The target is an HTH marR-type domain-containing protein from Acinetobacter.

Target sequence: MRCARMFSDEVNTILLPYQLNYSLWQVMFVIQEKQGCTSIEIAEYLNVSKPSIAKRTQILAQLNIVSQVQTEDRRQKKLVLSPSGQKMYLQCAAEIDQFEQQLIQHLNQQEILRSVQVLHQISNALEASKAGTNHE

Starting antibody Fv, with heavy (HC) and light (LC) chains each numbered sequentially: VH: EVQLVQSGAEVKKPGESLKISCKGSGYTSLVLIIGWVRQMPGKGLEWMGDIVVDKSIAYYSEKFKVQVTISADKSISTAYLQWSSLKASDTAMYYCARYLPSLGMSLAYWGQGTLVTVSS VL: DIVMTQTPLSLSVTPGQPASISCRSSQSLDVEGFPSRLHWYLQKPGQSPQLLIYEVSKRFEGVPDRFSGSGSGTDFTLKISRVEAEDVGVYYCMQTLTEQYTFGQGTKVEIK

The two are predicted to dock like this:
Amino acid sequence: MRCARMFSDEVNTILLPYQLNYSLWQVMFVIQEKQGCTSIEIAEYLNVSKPSIAKRTQILAQLNIVSQVQTEDRRQKKLVLSPSGQKMYLQCAAEIDQFEQQLIQHLNQQEILRSVQVLHQISNALEASKAGTNHE
Amino acid sequence: EVQLVQSGAEVKKPGESLKISCKGSGYTSLVLIIGWVRQMPGKGLEWMGDIVVDKSIAYYSEKFKVQVTISADKSISTAYLQWSSLKASDTAMYYCARYLPSLGMSLAYWGQGTLVTVSS
Amino acid sequence: DIVMTQTPLSLSVTPGQPASISCRSSQSLDVEGFPSRLHWYLQKPGQSPQLLIYEVSKRFEGVPDRFSGSGSGTDFTLKISRVEAEDVGVYYCMQTLTEQYTFGQGTKVEIK
């Protein structure tokens, strides 16, 4: 809990000069990782409400960071990073990666990999707990 | 120190090709974004386009997108501006400058300029 | 494209006196909760342009505090509280909000 909050606070500090915060960054990240996606796909990926994603997307559009393109299924519009959004994303991602590398540079790589495995196991237990909570 | 060093002045005739360069040096951020700015004699500044050097992704002003090509060689941190067929109206000073996204995409560092003269 | 219009186009100033340069955009540069992407540059005689002010009011490293910027919406101002001989040159505003970055036409500042 405290570690994750401290990490996100440092990321917000990195993002501040770019007129971004962690919530806006998460949307940009998903769009980049999926090389374009719909608002529904972002909401599902982030486990966040559709109205919250709509609000974040509107802000990013006002900043000229995201834009819409027509899909072959004309019922939904695909969100992509604009040229300015791509430039912004590359710079922010590089700084965040540099921060992450500095944070772990003195740690044993095997211990990091083990920690990732443990976090995956905890995540799986939480997913199982959600399924069990509905019946207990 | 961040520095942008441009190639030297050029004297050309109409119809000739030309490629000018802008090399970045010093401690740079992980991403280098170089813009090109034209200044015609006695005139103001015009944004021509820019390039993300590390990805060779170029973006163009609508005015210039069919007149010039912007390219890069990331192995030597260099951006290029080129014409396939120069016109007398291409006579101008050409600046490269480095964008800083953290400063609102302002042009924080500027090269010394390359004077291009195109005359019969 | 957003057209950036500067006034005046030329300004003669007595040394030590204030100067004010206006930049107007053809559409609003406002984004709720964020500084506008409006920047100011100085090109001294025979030199490359240099960044003075970014995001309306933020001074770039090494820029004297006699330079200040303000404004919002479509109206922006660069002020020099006491013009010095080294401030001579052409001042440009620039917007980077849209994909088509645009400069103002420039304001020449001279000493009288």

All structures and binding effects described here are computed rather than measured.

## Candidate 1: HC position 59

Here Y to V at HC position 59 is examined, and predicted binding is diminished. In CDR-H2, the tyrosine rests against target P83 and K87 and hydrogen bonds to target Q86. Valine lacks both the ring and the hydroxyl, so it probably covers less of this helix, although the variant cannot be placed reliably. Tyrosine stays.

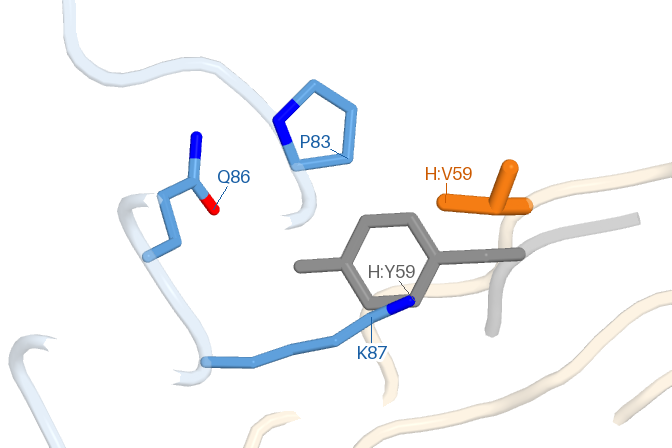
Y to V at HC position 59, with the old side chain in gray, the new one in orange, and target P83, Q86 and K87 in blue. Only one of the repeated predictions is pictured each time, with dashes for its possible hydrogen bonds; the text follows the consensus of the predictions, so the two can differ.

## Candidate 2: LC position 99

Changing E to K at LC position 99 strongly destabilizes the modelled complex. This CDR-L3 glutamate touches target P83 and hydrogen bonds to target N64, S82 and S84, including the S84 backbone. The variant's binding geometry is uncertain, but lysine's charged amine cannot accept hydrogen bonds, which likely disrupts this polar network. The edit is dropped.

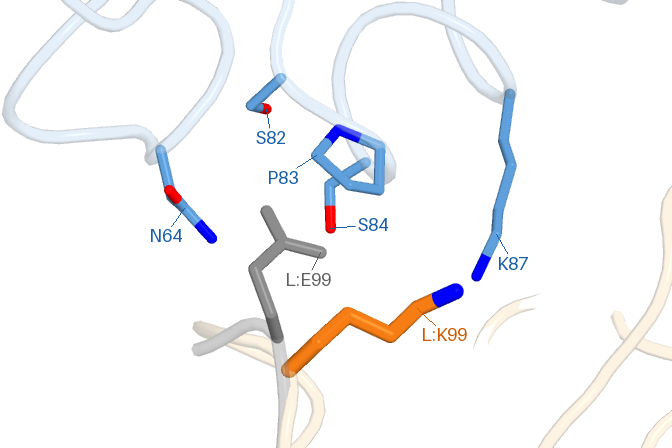
E to K at LC position 99, overlaid on the earlier pose beside target N64, S82, P83, S84 and K87.

## Candidate 3: HC position 30

With L to F at HC position 30, predicted affinity roughly matches the best design so far. This CDR-H1 leucine contacts target A94, whereas phenylalanine meets neighboring E95. Elsewhere, LC R37 loses its hydrogen bond to the backbone of target L63. The larger ring brings no net benefit and is not kept.

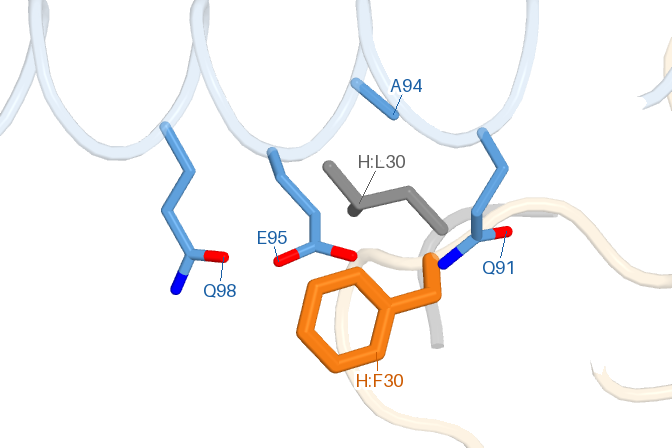
L to F at HC position 30, near target Q91, A94, E95 and Q98.

## Candidate 4: HC position 30

The outcome of L to T at HC position 30 is no real change in computed binding. The smaller, polar threonine lies against target Q91 instead of A94. Since leucine, phenylalanine and threonine fare alike, this stretch of helix seems to accommodate varied shapes. Leucine remains.

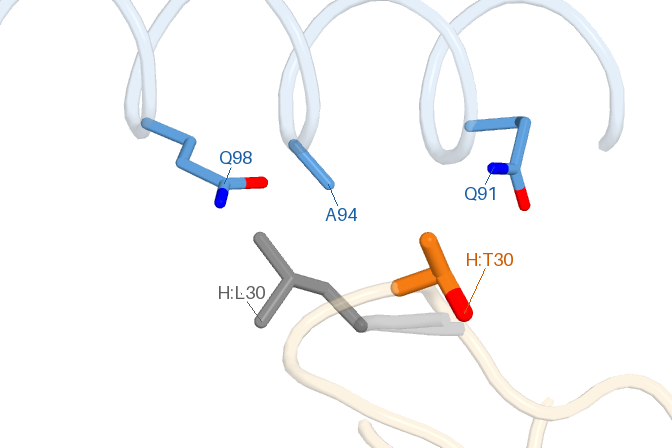
L to T at HC position 30, near target Q91, A94 and Q98.

## Candidate 5: LC position 55

Here E to M at LC position 55 is examined, and predicted binding is essentially unaffected. The CDR-L2 glutamate has no lasting contact with the target. Methionine reaches target Q19, which also gains a hydrogen bond from LC R37, but LC E99 loses one to target S84. These changes may offset each other, and the edit is set aside.

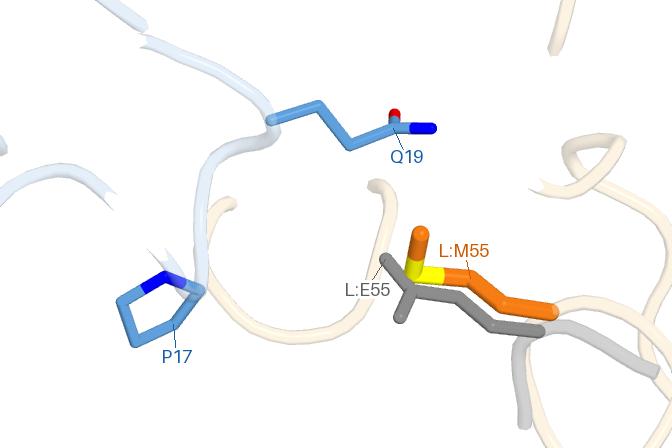
E to M at LC position 55, with target P17 and Q19.

## Candidate 6: HC position 33

Changing I to K at HC position 33 is predicted to destabilize the complex severely. The CDR-H1 isoleucine sits against target K87, which forms a salt bridge with HC D50. No dependable structure emerges for the variant, but a plausible cause is that lysine replaces a nonpolar surface with a positive charge beside the target's own lysine. Isoleucine stays.

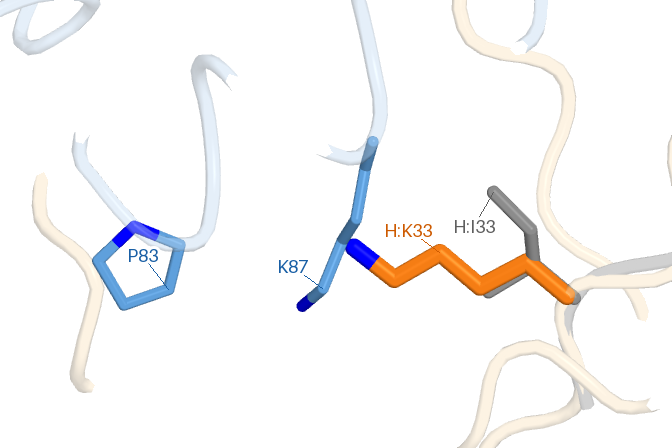
I to K at HC position 33, overlaid on the earlier pose beside target P83 and K87.

## Candidate 7: HC position 57

With I to E at HC position 57, expected affinity is about level with the best design so far. This CDR-H2 isoleucine does not consistently reach the target, and glutamate only grazes target Q86. A carboxylate without a firm partner probably adds little, and it is not retained.

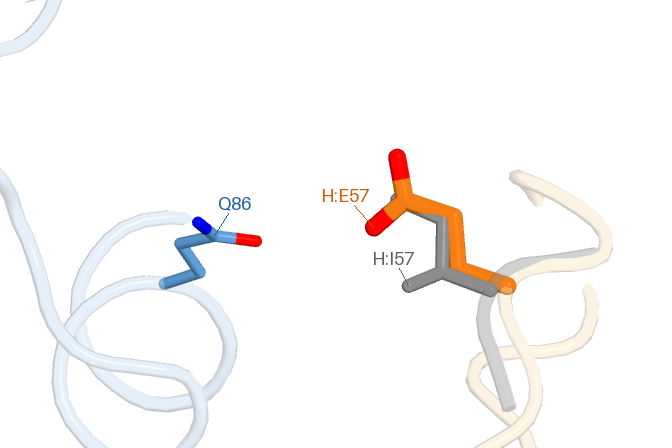
I to E at HC position 57, with target Q86.

## Candidate 8: HC position 29

The outcome of S to M at HC position 29 is no appreciable change in predicted binding. The CDR-H1 serine just brushes target Q91, and methionine, despite its length, finds no stable contact. Extra hydrophobic surface seems of little use without something to cover. The starting sequence is still the best design so far.

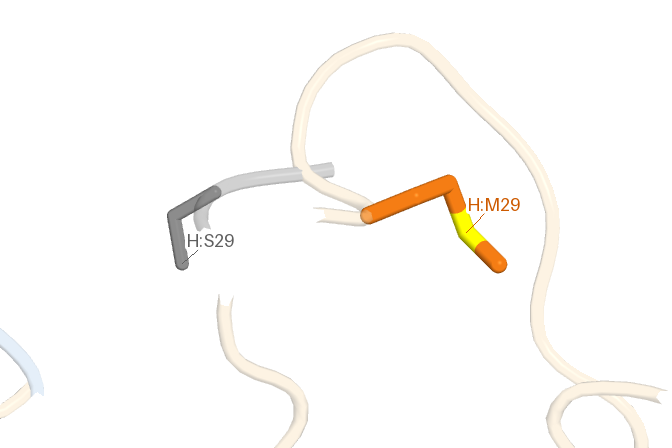
S to M at HC position 29, with the old binder overlaid on the new pose and no target residue near enough to draw.

## Candidate 9: LC position 99

Here E to D at LC position 99 is examined, and predicted binding is enhanced. Aspartate keeps the hydrogen bond to target N64 and the contact with target P83, but in this model gives up glutamate's hydrogen bonds to target S82 and S84. The contacts therefore do not explain the gain. One possibility is that the shorter side chain supplies the same negative charge while losing less flexibility on binding. The edit is carried forward.

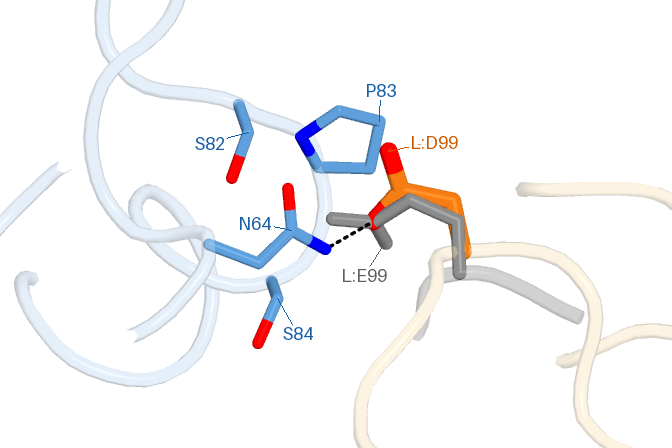
E to D at LC position 99, among target N64, S82, P83 and S84.

## Candidate 10: LC position 37

Changing R to G at LC position 37 leaves the modelled complex about as stable as before. In the best design so far, this CDR-L1 arginine hydrogen bonds to target S84 and the backbone of target L63. Glycine does neither, but LC D99 and LC Y101 now bond to target S84, and HC D50 settles against target K87. Neighbors apparently compensate for the missing side chain. With nothing gained overall, arginine is kept.

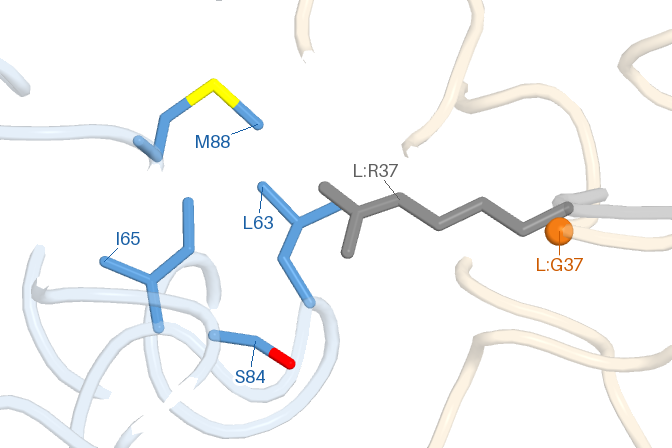
R to G at LC position 37, near target L63, I65, S84 and M88.

## Candidate 11: HC position 59

With Y to V at HC position 59, now alongside LC D99, predicted affinity decreases relative to the best design so far. Valine still touches target P83, but loses tyrosine's contact with target K87 and its hydrogen bond to target Q86. LC R37 also lets go of the target L63 backbone. The agreement with candidate 1 suggests that valine is too short for this surface, and tyrosine stays.

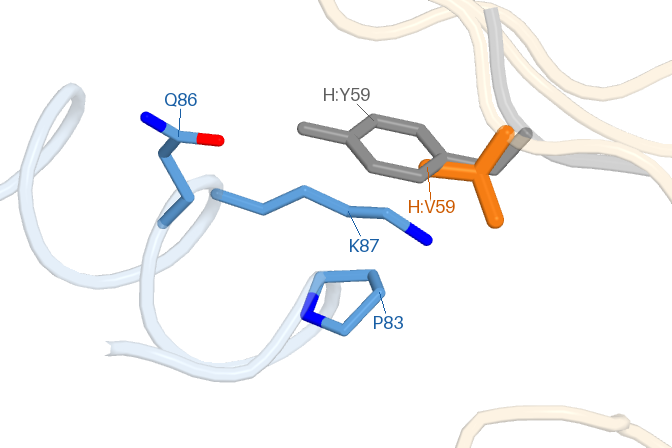
Y to V at HC position 59, beside target P83, Q86 and K87.

## Candidate 12: HC position 102

The outcome of S to Y at HC position 102 is no real change in expected binding. In CDR-H3, both serine and tyrosine lie against target P17 and Y18. The ring reaches no new partner, which may be why its bulk makes little difference. Serine remains.

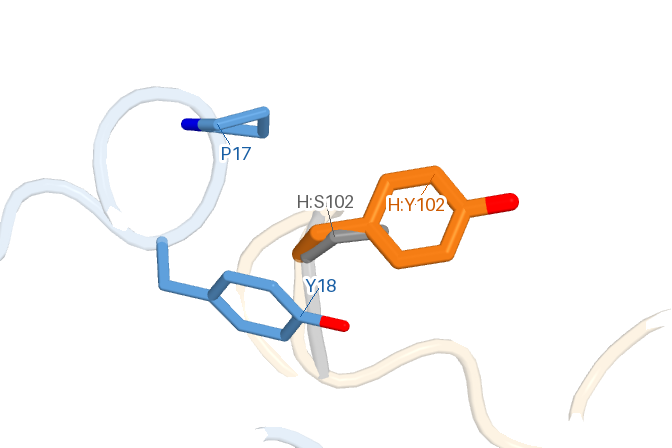
S to Y at HC position 102, with target P17 and Y18.

## Candidate 13: HC position 105

Here M to L at HC position 105 is examined, and predicted binding is greatly enhanced. The CDR-H3 methionine contacts only target K87, while leucine fits against target S84, K87 and M88. Its branched, less flexible side chain probably suits this turn of helix better.

LC D99 and LC Y101 also gain hydrogen bonds to target S84, although HC Y59 loses its bond to target Q86. An edit on one chain can thus alter how the other meets the target. Leucine is carried forward with LC D99.

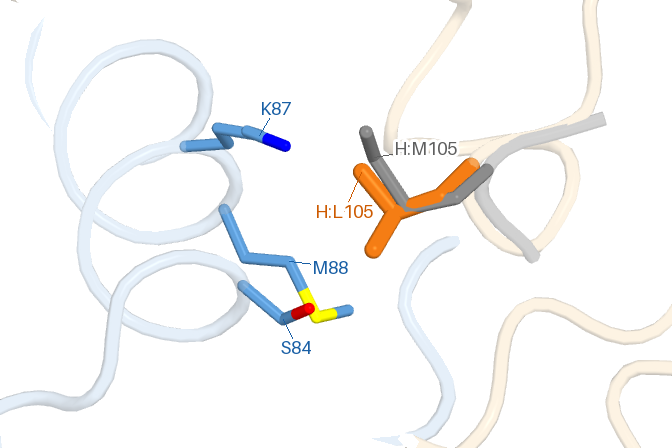
M to L at HC position 105, against target S84, K87 and M88.

## Candidate 14: HC position 99

Changing Y to L at HC position 99 is predicted to stabilize the complex. This CDR-H3 tyrosine makes no persistent target contact, and leucine only skims target K87. However, HC D50 now presses against that lysine, and HC Y59 regains its hydrogen bond to target Q86. The benefit is probably indirect, with the smaller residue giving its neighbors room to settle. The edit is kept.

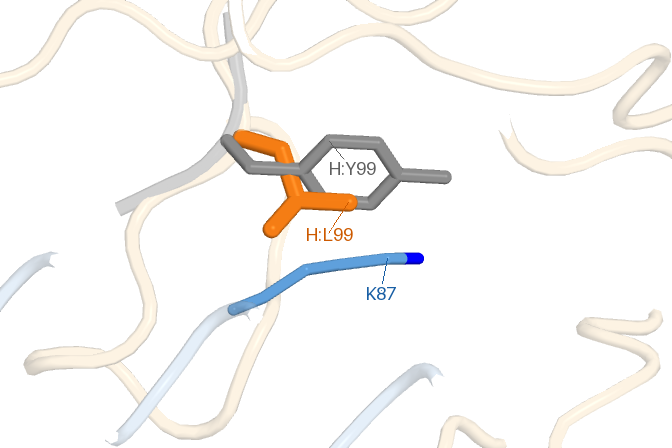
Y to L at HC position 99, with target K87.

## What the predictions favor

The best design overall is candidate 14, which combines E to D at LC position 99, M to L at HC position 105 and Y to L at HC position 99. Its predicted binding is far better than that of the start, and its interface is modelled with confidence.

Final sequence: VH: EVQLVQSGAEVKKPGESLKISCKGSGYTSLVLIIGWVRQMPGKGLEWMGDIVVDKSIAYYSEKFKVQVTISADKSISTAYLQWSSLKASDTAMYYCARLLPSLGLSLAYWGQGTLVTVSS VL: DIVMTQTPLSLSVTPGQPASISCRSSQSLDVEGFPSRLHWYLQKPGQSPQLLIYEVSKRFEGVPDRFSGSGSGTDFTLKISRVEAEDVGVYYCMQTLTDQYTFGQGTKVEIK

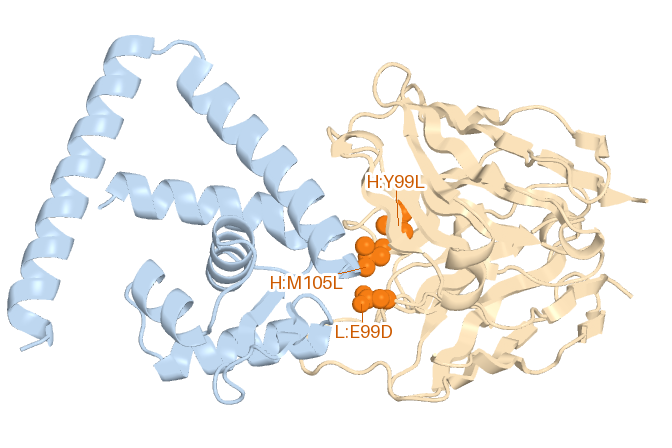
The whole final complex, with the target in pale blue, the binder in pale orange and side chains that differ from the start as orange spheres.

The predictions favor a binder that fits closely along the target helix from P83 to Q91. Around target K87, they favor nonpolar side chains, namely isoleucine at HC position 33 and leucine at HC positions 99 and 105, alongside the salt bridge from HC D50. Tyrosine at HC position 59 has the reach to span target P83, Q86 and K87. At LC position 99, a short acidic side chain is preferred, hydrogen bonding to target N64 and S84 in the final model.

Nearby, LC V31 and F34 cover the patch around target L63, and HC P101 lies against target Y18 and the main helix, although no edit tests these residues. The edits tried at HC positions 29, 30, 57 and 102 and LC positions 37 and 55 make little predicted difference. The choices to avoid are lysine at HC position 33 or LC position 99, and trimming HC Y59 to valine.